Engineer: The target is 5-formyltetrahydrofolate cyclo-ligase from an Alphaproteobacteria bacterium, possibly one domain of it: MTHSGSDLTKSDLRKKYREIRDEAASNVTIASFAAARHFQGIIEIPESGVVAGYWPMRNEFDSRPLMVKLREAGHPLALPVVVGKDQPLVFKEWSPGDVLVEGGFGTQVPHASARELVPDVALVPMLAFDAEGYRLGYGGGFYDRTLAQAPMKWQTLSVGLAFAAQEAEKLPREKHDHKLHWIVTEQGTRTFV
The starting binder, a 63-residue minibinder: MEEERRRALRLFFRELRIAFLIFGPKSEKIVEAALEELKDSPLYEEMRRIYREYLEEYRRRNR

In silico complex, binder last:
Amino acid sequence: MTHSGSDLTKSDLRKKYREIRDEAASNVTIASFAAARHFQGIIEIPESGVVAGYWPMRNEFDSRPLMVKLREAGHPLALPVVVGKDQPLVFKEWSPGDVLVEGGFGTQVPHASARELVPDVALVPMLAFDAEGYRLGYGGGFYDRTLAQAPMKWQTLSVGLAFAAQEAEKLPREKHDHKLHWIVTEQGTRTFV
Amino acid sequence: MEEERRRALRLFFRELRIAFLIFGPKSEKIVEAALEELKDSPLYEEMRRIYREYLEEYRRRNR
């Protein structure tokens, strides 16, 4: 029936793009500062709007230079917290200098007493993205589930962060997969809407 | 022209400070690699001076 690479499963694509990301990550710090420059002046955030970043794991594109830059511009920051296997993420306030604790699934999260915030912008990690704004995640569905539900469904701008090399021609997608609003890479900023 | 130069140097200092905030002493290797890629910039000597002065102060605060 089919004999081309276009028939790869999500599992096969995750393996492929994990390797591509890992190769690109040799310059992750320089790339992350470049992405922060590409964000500025292009993507608008409401005054004092809340920015949800993420604490990078393994070879993820590093959101931290952008997060610090946005905090200095007056935006409260939050980090994602997994609260259950099939539950949407919760976002807890974090500021540079705050201590992080273990949050399950290998994550680093704010202290349990940190207040919960609803992001106006979410910086979203991924293994791959395509020209239509769909991404390949790690398989847990957390960001798709979270961005599909109120209040974030109605108020949160989704901005993917990735290396340019993580762009795929066309990713398989399911009916309820979230389409990113923006992608920012070390090479520039692109809107999908 | 002079304003563009000042803006570039302020950006360099800001990014230098952010790097040390996030990465601590590991930033030395990162910044030195970045400066080597910028050695042909007309701002190179001034960026190196800014970095050297910052590093001296950083080390004094963290001795």
């Amino acid at each position: 029936m089919t004999h081309s690479g276009s028939d790869l499963t999500k599992s096969d694509l995750r393996k492929k793009y994990r390797e591509i990301r890992d190769e690109a990550a040799s310059n992750v710090t320089i790339a992350s500062f470049a992405a922060a420059r590409h964000f500025q002046g292009i993507i608008e955030i409401p005054e004092s709007g809340v920015v949800a970043g993420y604490w990078p794991m393994r070879n993820e594109f590093d959101s931290r230079p952008l997060m610090v830059k946005l905090r200095e511009a007056g935006h409260p920051l939050a980090l994602p917290v997994v609260v259950g296997k099939d539950q949407p993420l919760v976002f807890k306030e974090w500021s540079p200098g705050d201590v992080l604790v273990e949050g399950g699934f290998g994550t680093q999260v704010p202290h349990a007493s940190a207040r919960e915030l609803v992001p106006d912008v979410a910086l979203v990690p991924m293994l791959a993205f395509d020209a239509e704004g769909y991404r390949l995640g790690y398989g847990g569905g957390f960001y798709d589930r979270t961005l599909a539900q109120a209040p974030m469904k109605w108020q949160t701008l989704s901005v993917g962060l990735a290396f340019a090399a993580q762009e795929a021609e066309k990713l398989p997608r399911e009916k309820h997969d979230h389409k990113l609003h923006w992608i920012v890479t070390e090479q520039g900023t692109r809107t999908f809407v | 022209m002079e304003e563009e130069r000042r803006r570039a140097l302020r950006l360099f200092f800001r990014e230098l400070r952010i790097a040390f905030l996030i990465f601590g002493p590991k930033s030395e290797k990162i910044v030195e690699a970045a400066l080597e890629e910028l050695k042909d910039s007309p701002l190179y000597e001034e960026m190196r001076r800014i970095y050297r002065e910052y590093l001296e102060e950083y080390r004094r605060r963290n001795r």
Where do they meet?

Analyst: On two target helices, one carrying T29, I30, S32, F33 and R37, the other R64, P65, V68, K69 and E72, with D62 in a loop nearby. Most of the binder's contacts come from its helix 1. There, E15 touches F33 and R37 and forms a salt bridge with R37. R14 and R17 form salt bridges with E72, though R14 also sits near the like-charged K69. I18, A19, L21 and I22 cover F33, R64, P65 and V68, and F23 meets T29. From helix 2, I30 also reaches T29.

Engineer: How far can we trust what follows?

Analyst: Nothing here was tested at the bench; the structures and every effect on binding are a model's predictions.

Engineer: The first variant makes three edits on helix 1: L to M at position 11, E to Y at position 15 and F to Q at position 23. What happens?

Analyst: Predicted affinity is far lower, so the start remains the best design so far. Before the edits, L11 only grazes R37, E15 pairs with R37, and F23 lies against T29. Afterwards the model finds no dependable placement for the binder, so the new contacts can't be read. Losing the acid at 15 may matter, but three edits came together and none can be singled out.

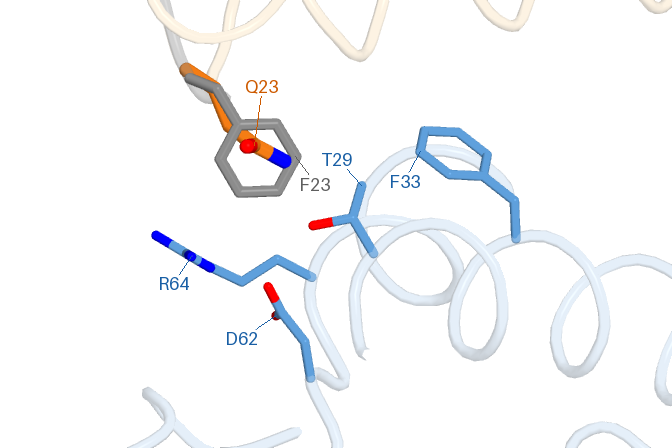
F to Q at position 23, laid onto the earlier design's pose, near the target's T29, F33, D62 and R64; the old side chain is gray, the new one orange and the target's residues blue. In every panel, a dashed line is a polar contact in that particular model; the text goes by what most predictions agree on, which may be fewer bonds.

Engineer: Next, a single edit to the start: E to D at position 15. The charge stays and the side chain gets shorter.

Analyst: Predicted affinity is far lower, and the edit is dropped. E15 had touched F33 and R37 and bridged to R37's positive charge. With D15, no trustworthy pose emerges. Since the charge is unchanged, the likelier problem is length: aspartate may be too short to serve both neighbors.

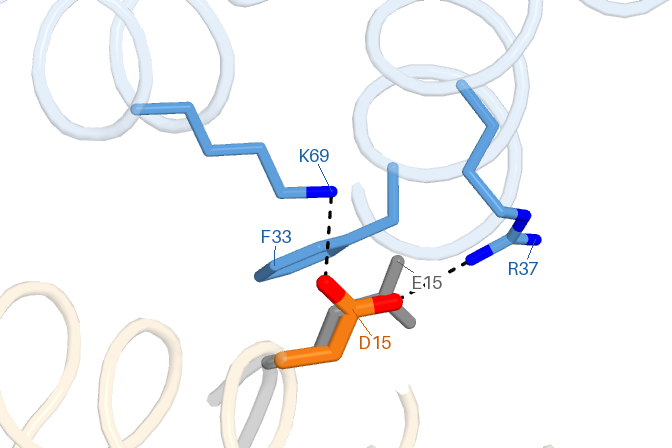
E to D at position 15, with the target's F33, R37 and K69.

Engineer: Then keep the length and remove the charge: E to Q at position 15, again on the start.

Analyst: That variant also falls far below the start in predicted affinity, so it isn't kept. Glutamine is nearly the same size as glutamate but neutral, so it can't form the salt bridge E15 made with R37. That loss is a plausible reason, though the model again gives no reliable pose to check it against.

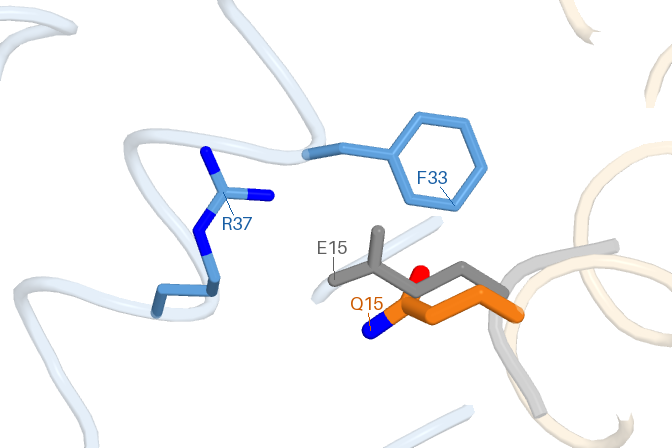
E to Q at position 15, with the target's F33 and R37.

Engineer: Three edits to the start now: L to Q at position 11, E to K at position 15 and F to M at position 23.

Analyst: Predicted affinity is far lower, and the start stands. The old contacts were L11's slight touch on R37, E15's salt bridge with R37, and F23 against T29. The new ones are unknown, as the binding pose is not predicted with confidence. Lysine at 15 would put a positive charge where R37 already has one, which probably hurts, but the edits can't be separated.

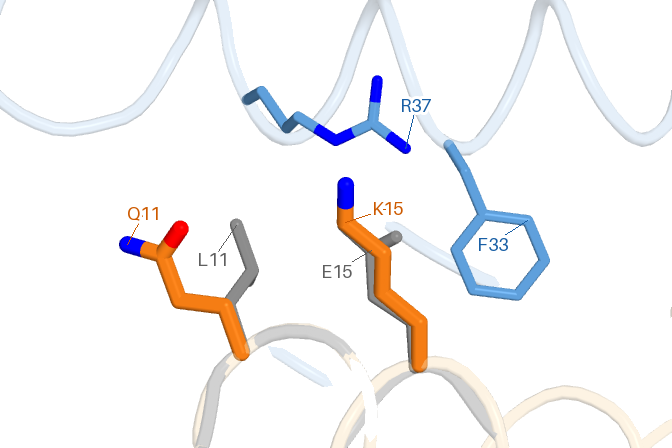
E to K at position 15 and L to Q at position 11, laid onto the earlier design's pose, near the target's F33 and R37.

Engineer: Away from position 15, then: L to D at position 21 on helix 1, I to V at position 30 on helix 2, and Y to L at position 54 on helix 3.

Analyst: Again, predicted affinity is far lower and nothing is carried forward. L21 had rested on V68 and I30 on T29, while Y54 had no steady contact with the target. The variant has no dependable pose. A charged aspartate in place of a leucine facing greasy V68 is a reasonable suspect, but only a suspect, given three edits at once.

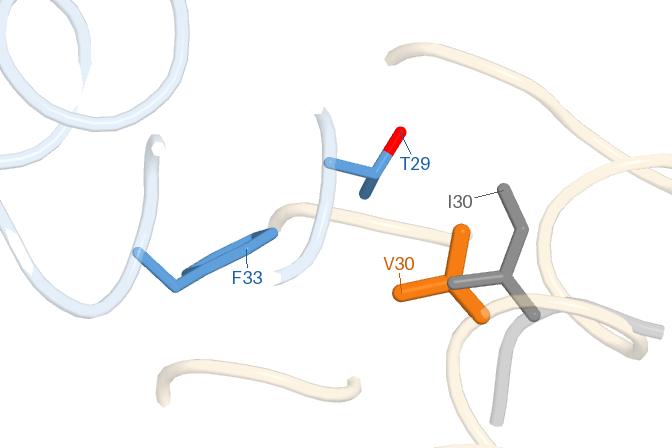
I to V at position 30, laid onto the earlier design's pose, near the target's T29 and F33.

Engineer: Back to position 15 on the start, with an aromatic: E to F, alone. F33 is close by.

Analyst: Even so, predicted affinity is far lower, and E15 stays. Phenylalanine might suit F33, but it has no charge to offer R37, and that seems the likeliest cost. No confident placement is available to show what F15 would touch.

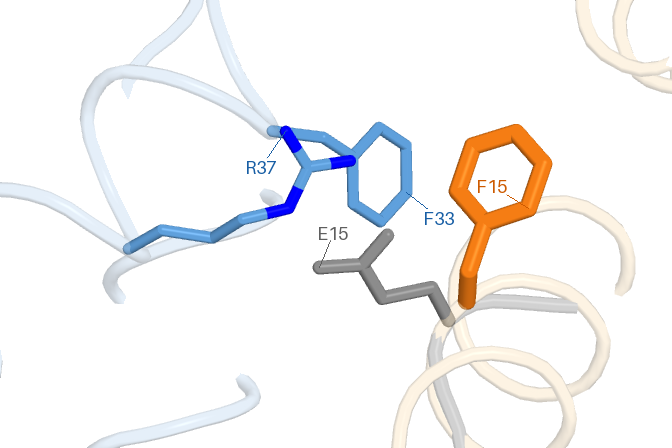
E to F at position 15, laid onto the earlier design's pose, near the target's F33 and R37.

Engineer: One turn earlier on helix 1, a single edit to the start: L to E at position 11.

Analyst: Predicted affinity is higher, and this variant becomes the best design so far. L11 had made only marginal contact with R37; E11 forms a salt bridge with K69. E15 now bridges to K69 as well, and R14 is no longer listed as crowding K69 with like charge. An added negative charge beside a lysine probably explains the gain.

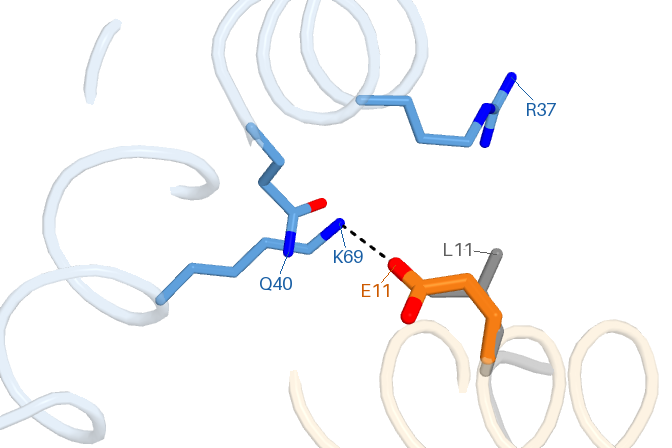
L to E at position 11, with the target's R37, Q40 and K69.

Engineer: With E11 kept, the next edit is R to Q at position 14, also on helix 1.

Analyst: Predicted affinity is higher again, so Q14 is kept too. R14 had hydrogen-bonded to K69's backbone, touched its side chain and formed a salt bridge with E72. Q14 still lies against K69 and trades the salt bridge for a hydrogen bond to E72, while E11 gains contact with R37. Perhaps a neutral polar side chain simply sits more easily beside K69, with R17 still there to answer E72's charge.

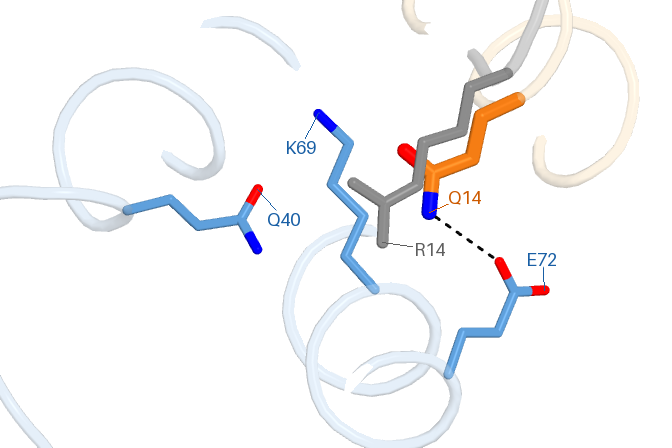
R to Q at position 14, with the target's Q40, K69 and E72.

Engineer: Three edits on top of those two: L to M at position 21, I to V at position 30 and A to W at position 34, the last two on helix 2.

Analyst: Predicted affinity is higher, and all three are carried forward. M21 keeps L21's contact with V68. V30 keeps T29 and adds I30 of the target. W34 lies against F33, where A34 had only brushed the target's I30. F23 also gains P65, while E11 loses its contact with R37. More aromatic and greasy surface around F33 fits the result, but the edits arrived together, so the credit is shared.

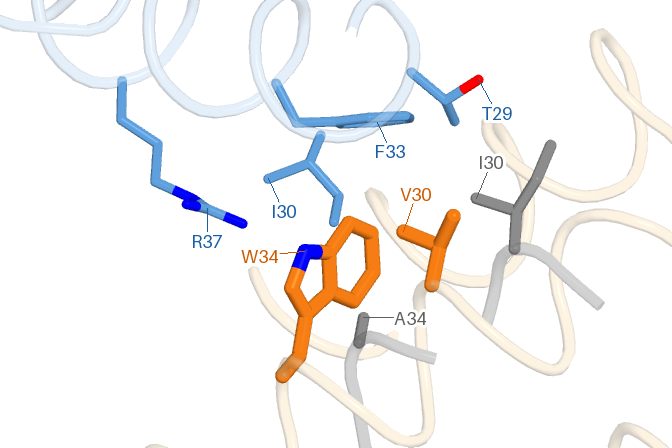
I to V at position 30 and A to W at position 34, with the target's T29, I30, F33 and R37.

Engineer: Now one edit to that design: F to K at position 23, near the end of helix 1.

Analyst: Predicted affinity is lower, so F23 stays. F23 had covered T29 and P65; K23 keeps only a faint touch on T29. Swapping a bulky aromatic for a flexible charged chain likely gives up greasy contact without finding a charged partner in return.

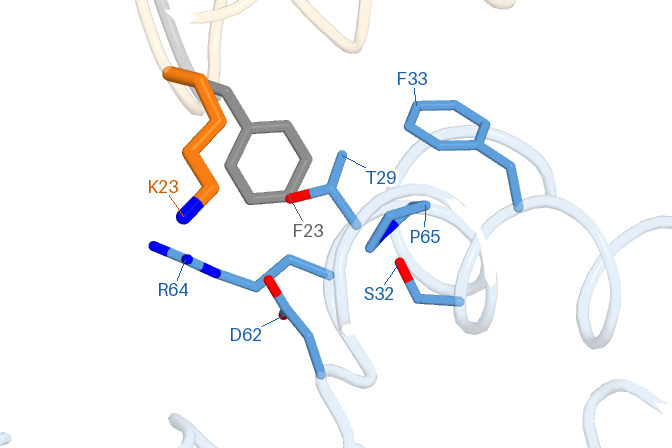
F to K at position 23, with the target's T29, S32, F33, D62, R64 and P65.

Engineer: F to R at position 13, also on helix 1?

Analyst: Predicted affinity is essentially unchanged, and the edit isn't adopted. Neither F13 nor R13 has a steady contact with the target, which fits the flat result.

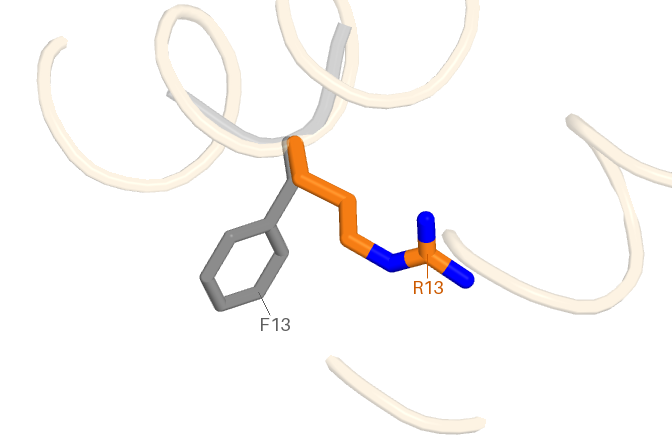
F to R at position 13; no target residue is close enough to be drawn.

Engineer: I to W at position 22, then, in the middle of the helix 1 contacts.

Analyst: This time predicted affinity is far lower, and I22 is retained. I22 had nestled against R64 and P65. With W22 the model no longer settles on a reliable pose. Tryptophan is much larger than isoleucine, so a lack of room is a fair guess.

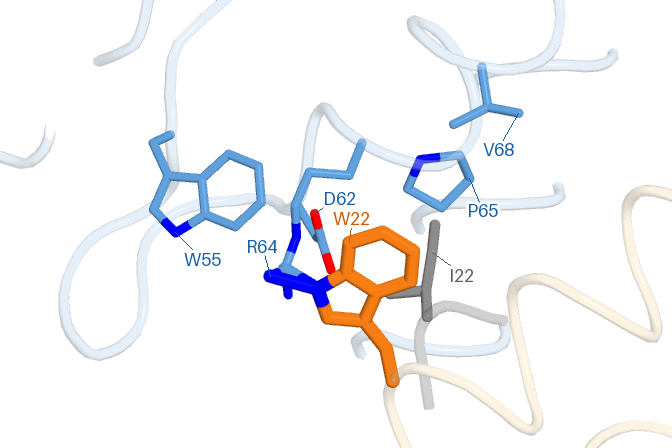
I to W at position 22, with the target's W55, D62, R64, P65 and V68.

Engineer: What about W to K at position 34, one of the residues just added?

Analyst: Predicted affinity is lower, and W34 stays. W34 had covered F33; K34 loses that contact and sits near R37, another positive charge. Both the lost aromatic surface and the repulsion could contribute. This supports W34 over lysine, though it doesn't show how much W34 added over the original alanine.

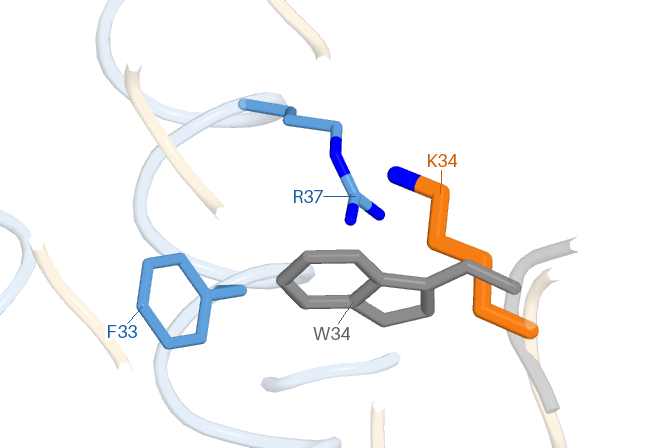
W to K at position 34, with the target's F33 and R37.

Engineer: Three edits again: E to D at position 15, S to Y at position 27 and E to T at position 46.

Analyst: Predicted affinity is far lower, and the best design so far is unchanged. E15 had touched F33, R37 and K69 and bridged to both positive charges. D15 keeps F33 and the K69 bridge but loses R37, as a shorter side chain might. Positions 27 and 46 have no steady target contact before or after. F23 also loses P65 and W34 loses F33. The same change at 15 did badly alone in the start, but here its share can't be measured.

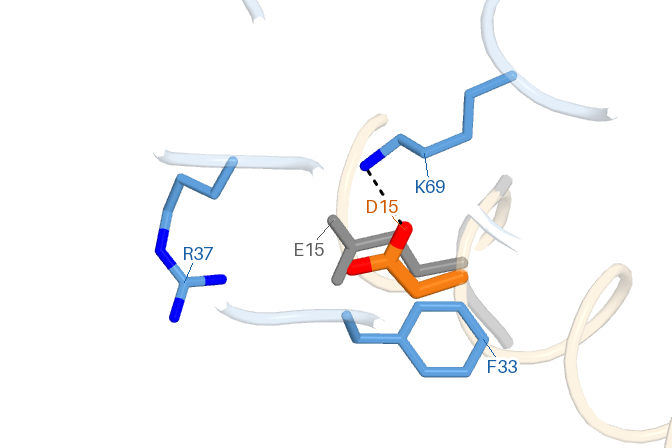
E to D at position 15, with the target's F33, R37 and K69.

Engineer: R to W at position 17, a single edit on helix 1?

Analyst: Predicted affinity is far lower, so R17 remains. R17 had formed a salt bridge with E72. W17 touches V68 and E72, but can't replace that charge pairing, and Q14's hydrogen bond to E72 disappears too. The lost pairing looks like the main cost.

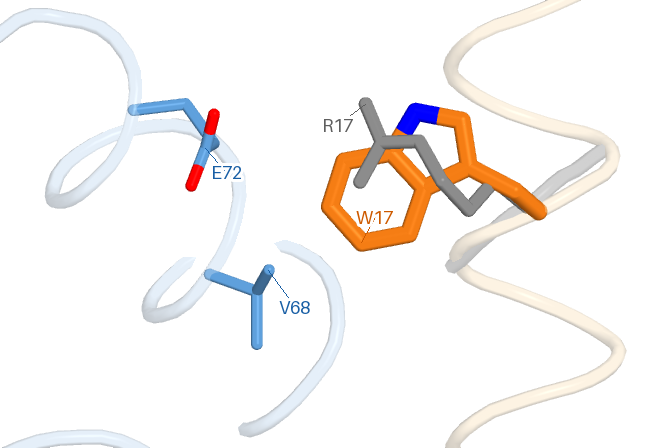
R to W at position 17, with the target's V68 and E72.

Engineer: The last variant has three edits on helix 1: Q to W at position 14, I to S at position 18 and F to Y at position 23.

Analyst: Predicted affinity is far lower, and none is kept. Some contacts actually grow: W14 reaches V68 and K69 while still hydrogen-bonding to E72, and Y23 touches T29 and F33 and hydrogen-bonds to D62. But I18 had covered F33, P65, V68 and K69, and S18 keeps only F33; E15 also loses its bridge to K69. The small, polar serine may be the weak point, though no variant isolates it.

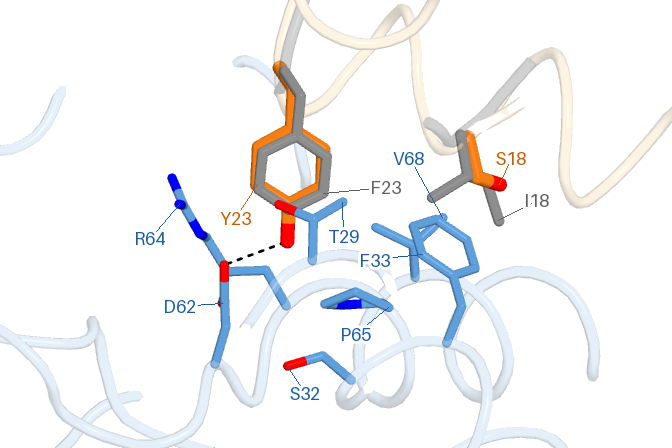
F to Y at position 23 and I to S at position 18, with the target's T29, S32, F33, D62, R64, P65 and V68.

Engineer: So which design finishes best?

Analyst: The one carrying E11, Q14, M21, V30 and W34. Its predicted affinity is far higher than the start's, and its modelled interface is confident: MEEERRRALREFFQELRIAFMIFGPKSEKVVEAWLEELKDSPLYEEMRRIYREYLEEYRRRNR

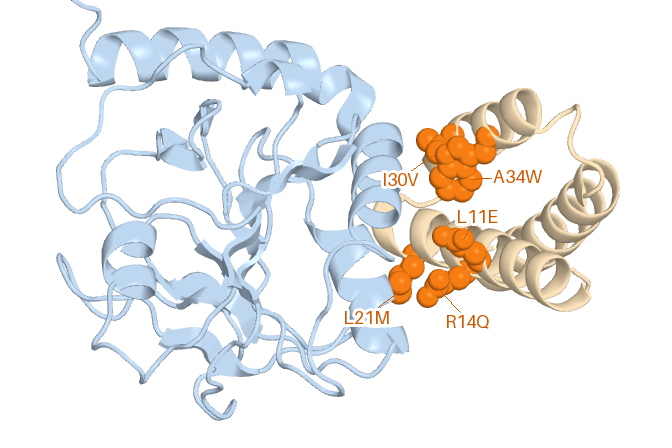
The whole final complex, with the target pale blue, the binder pale orange and the side chains that differ from the start as orange spheres.

Engineer: What does this target want from a binder?

Analyst: The predictions favor negative charge facing R37 and K69. Glutamate at 15 is the firmest lesson: aspartate, glutamine and phenylalanine each did far worse alone, so both charge and length seem to count. Glutamate at 11 adds a partner for K69. Facing E72, they favor arginine at 17 and a neutral, polar glutamine at 14.

Around F33, P65 and V68, they favor greasy side chains that fit. Isoleucine at 22 beats tryptophan, and phenylalanine at 23 beats lysine. Tryptophan at 34 also beats lysine. Isoleucine at 18, methionine at 21 and valine at 30 belong to the best design, but were only tested alongside other edits, so their separate worth is open.

What to avoid is positive charge near R37, an oversized side chain at 22, and giving up the charge pairing at 15 or 17. Position 13, which doesn't touch the target, looks free to vary, at least to arginine.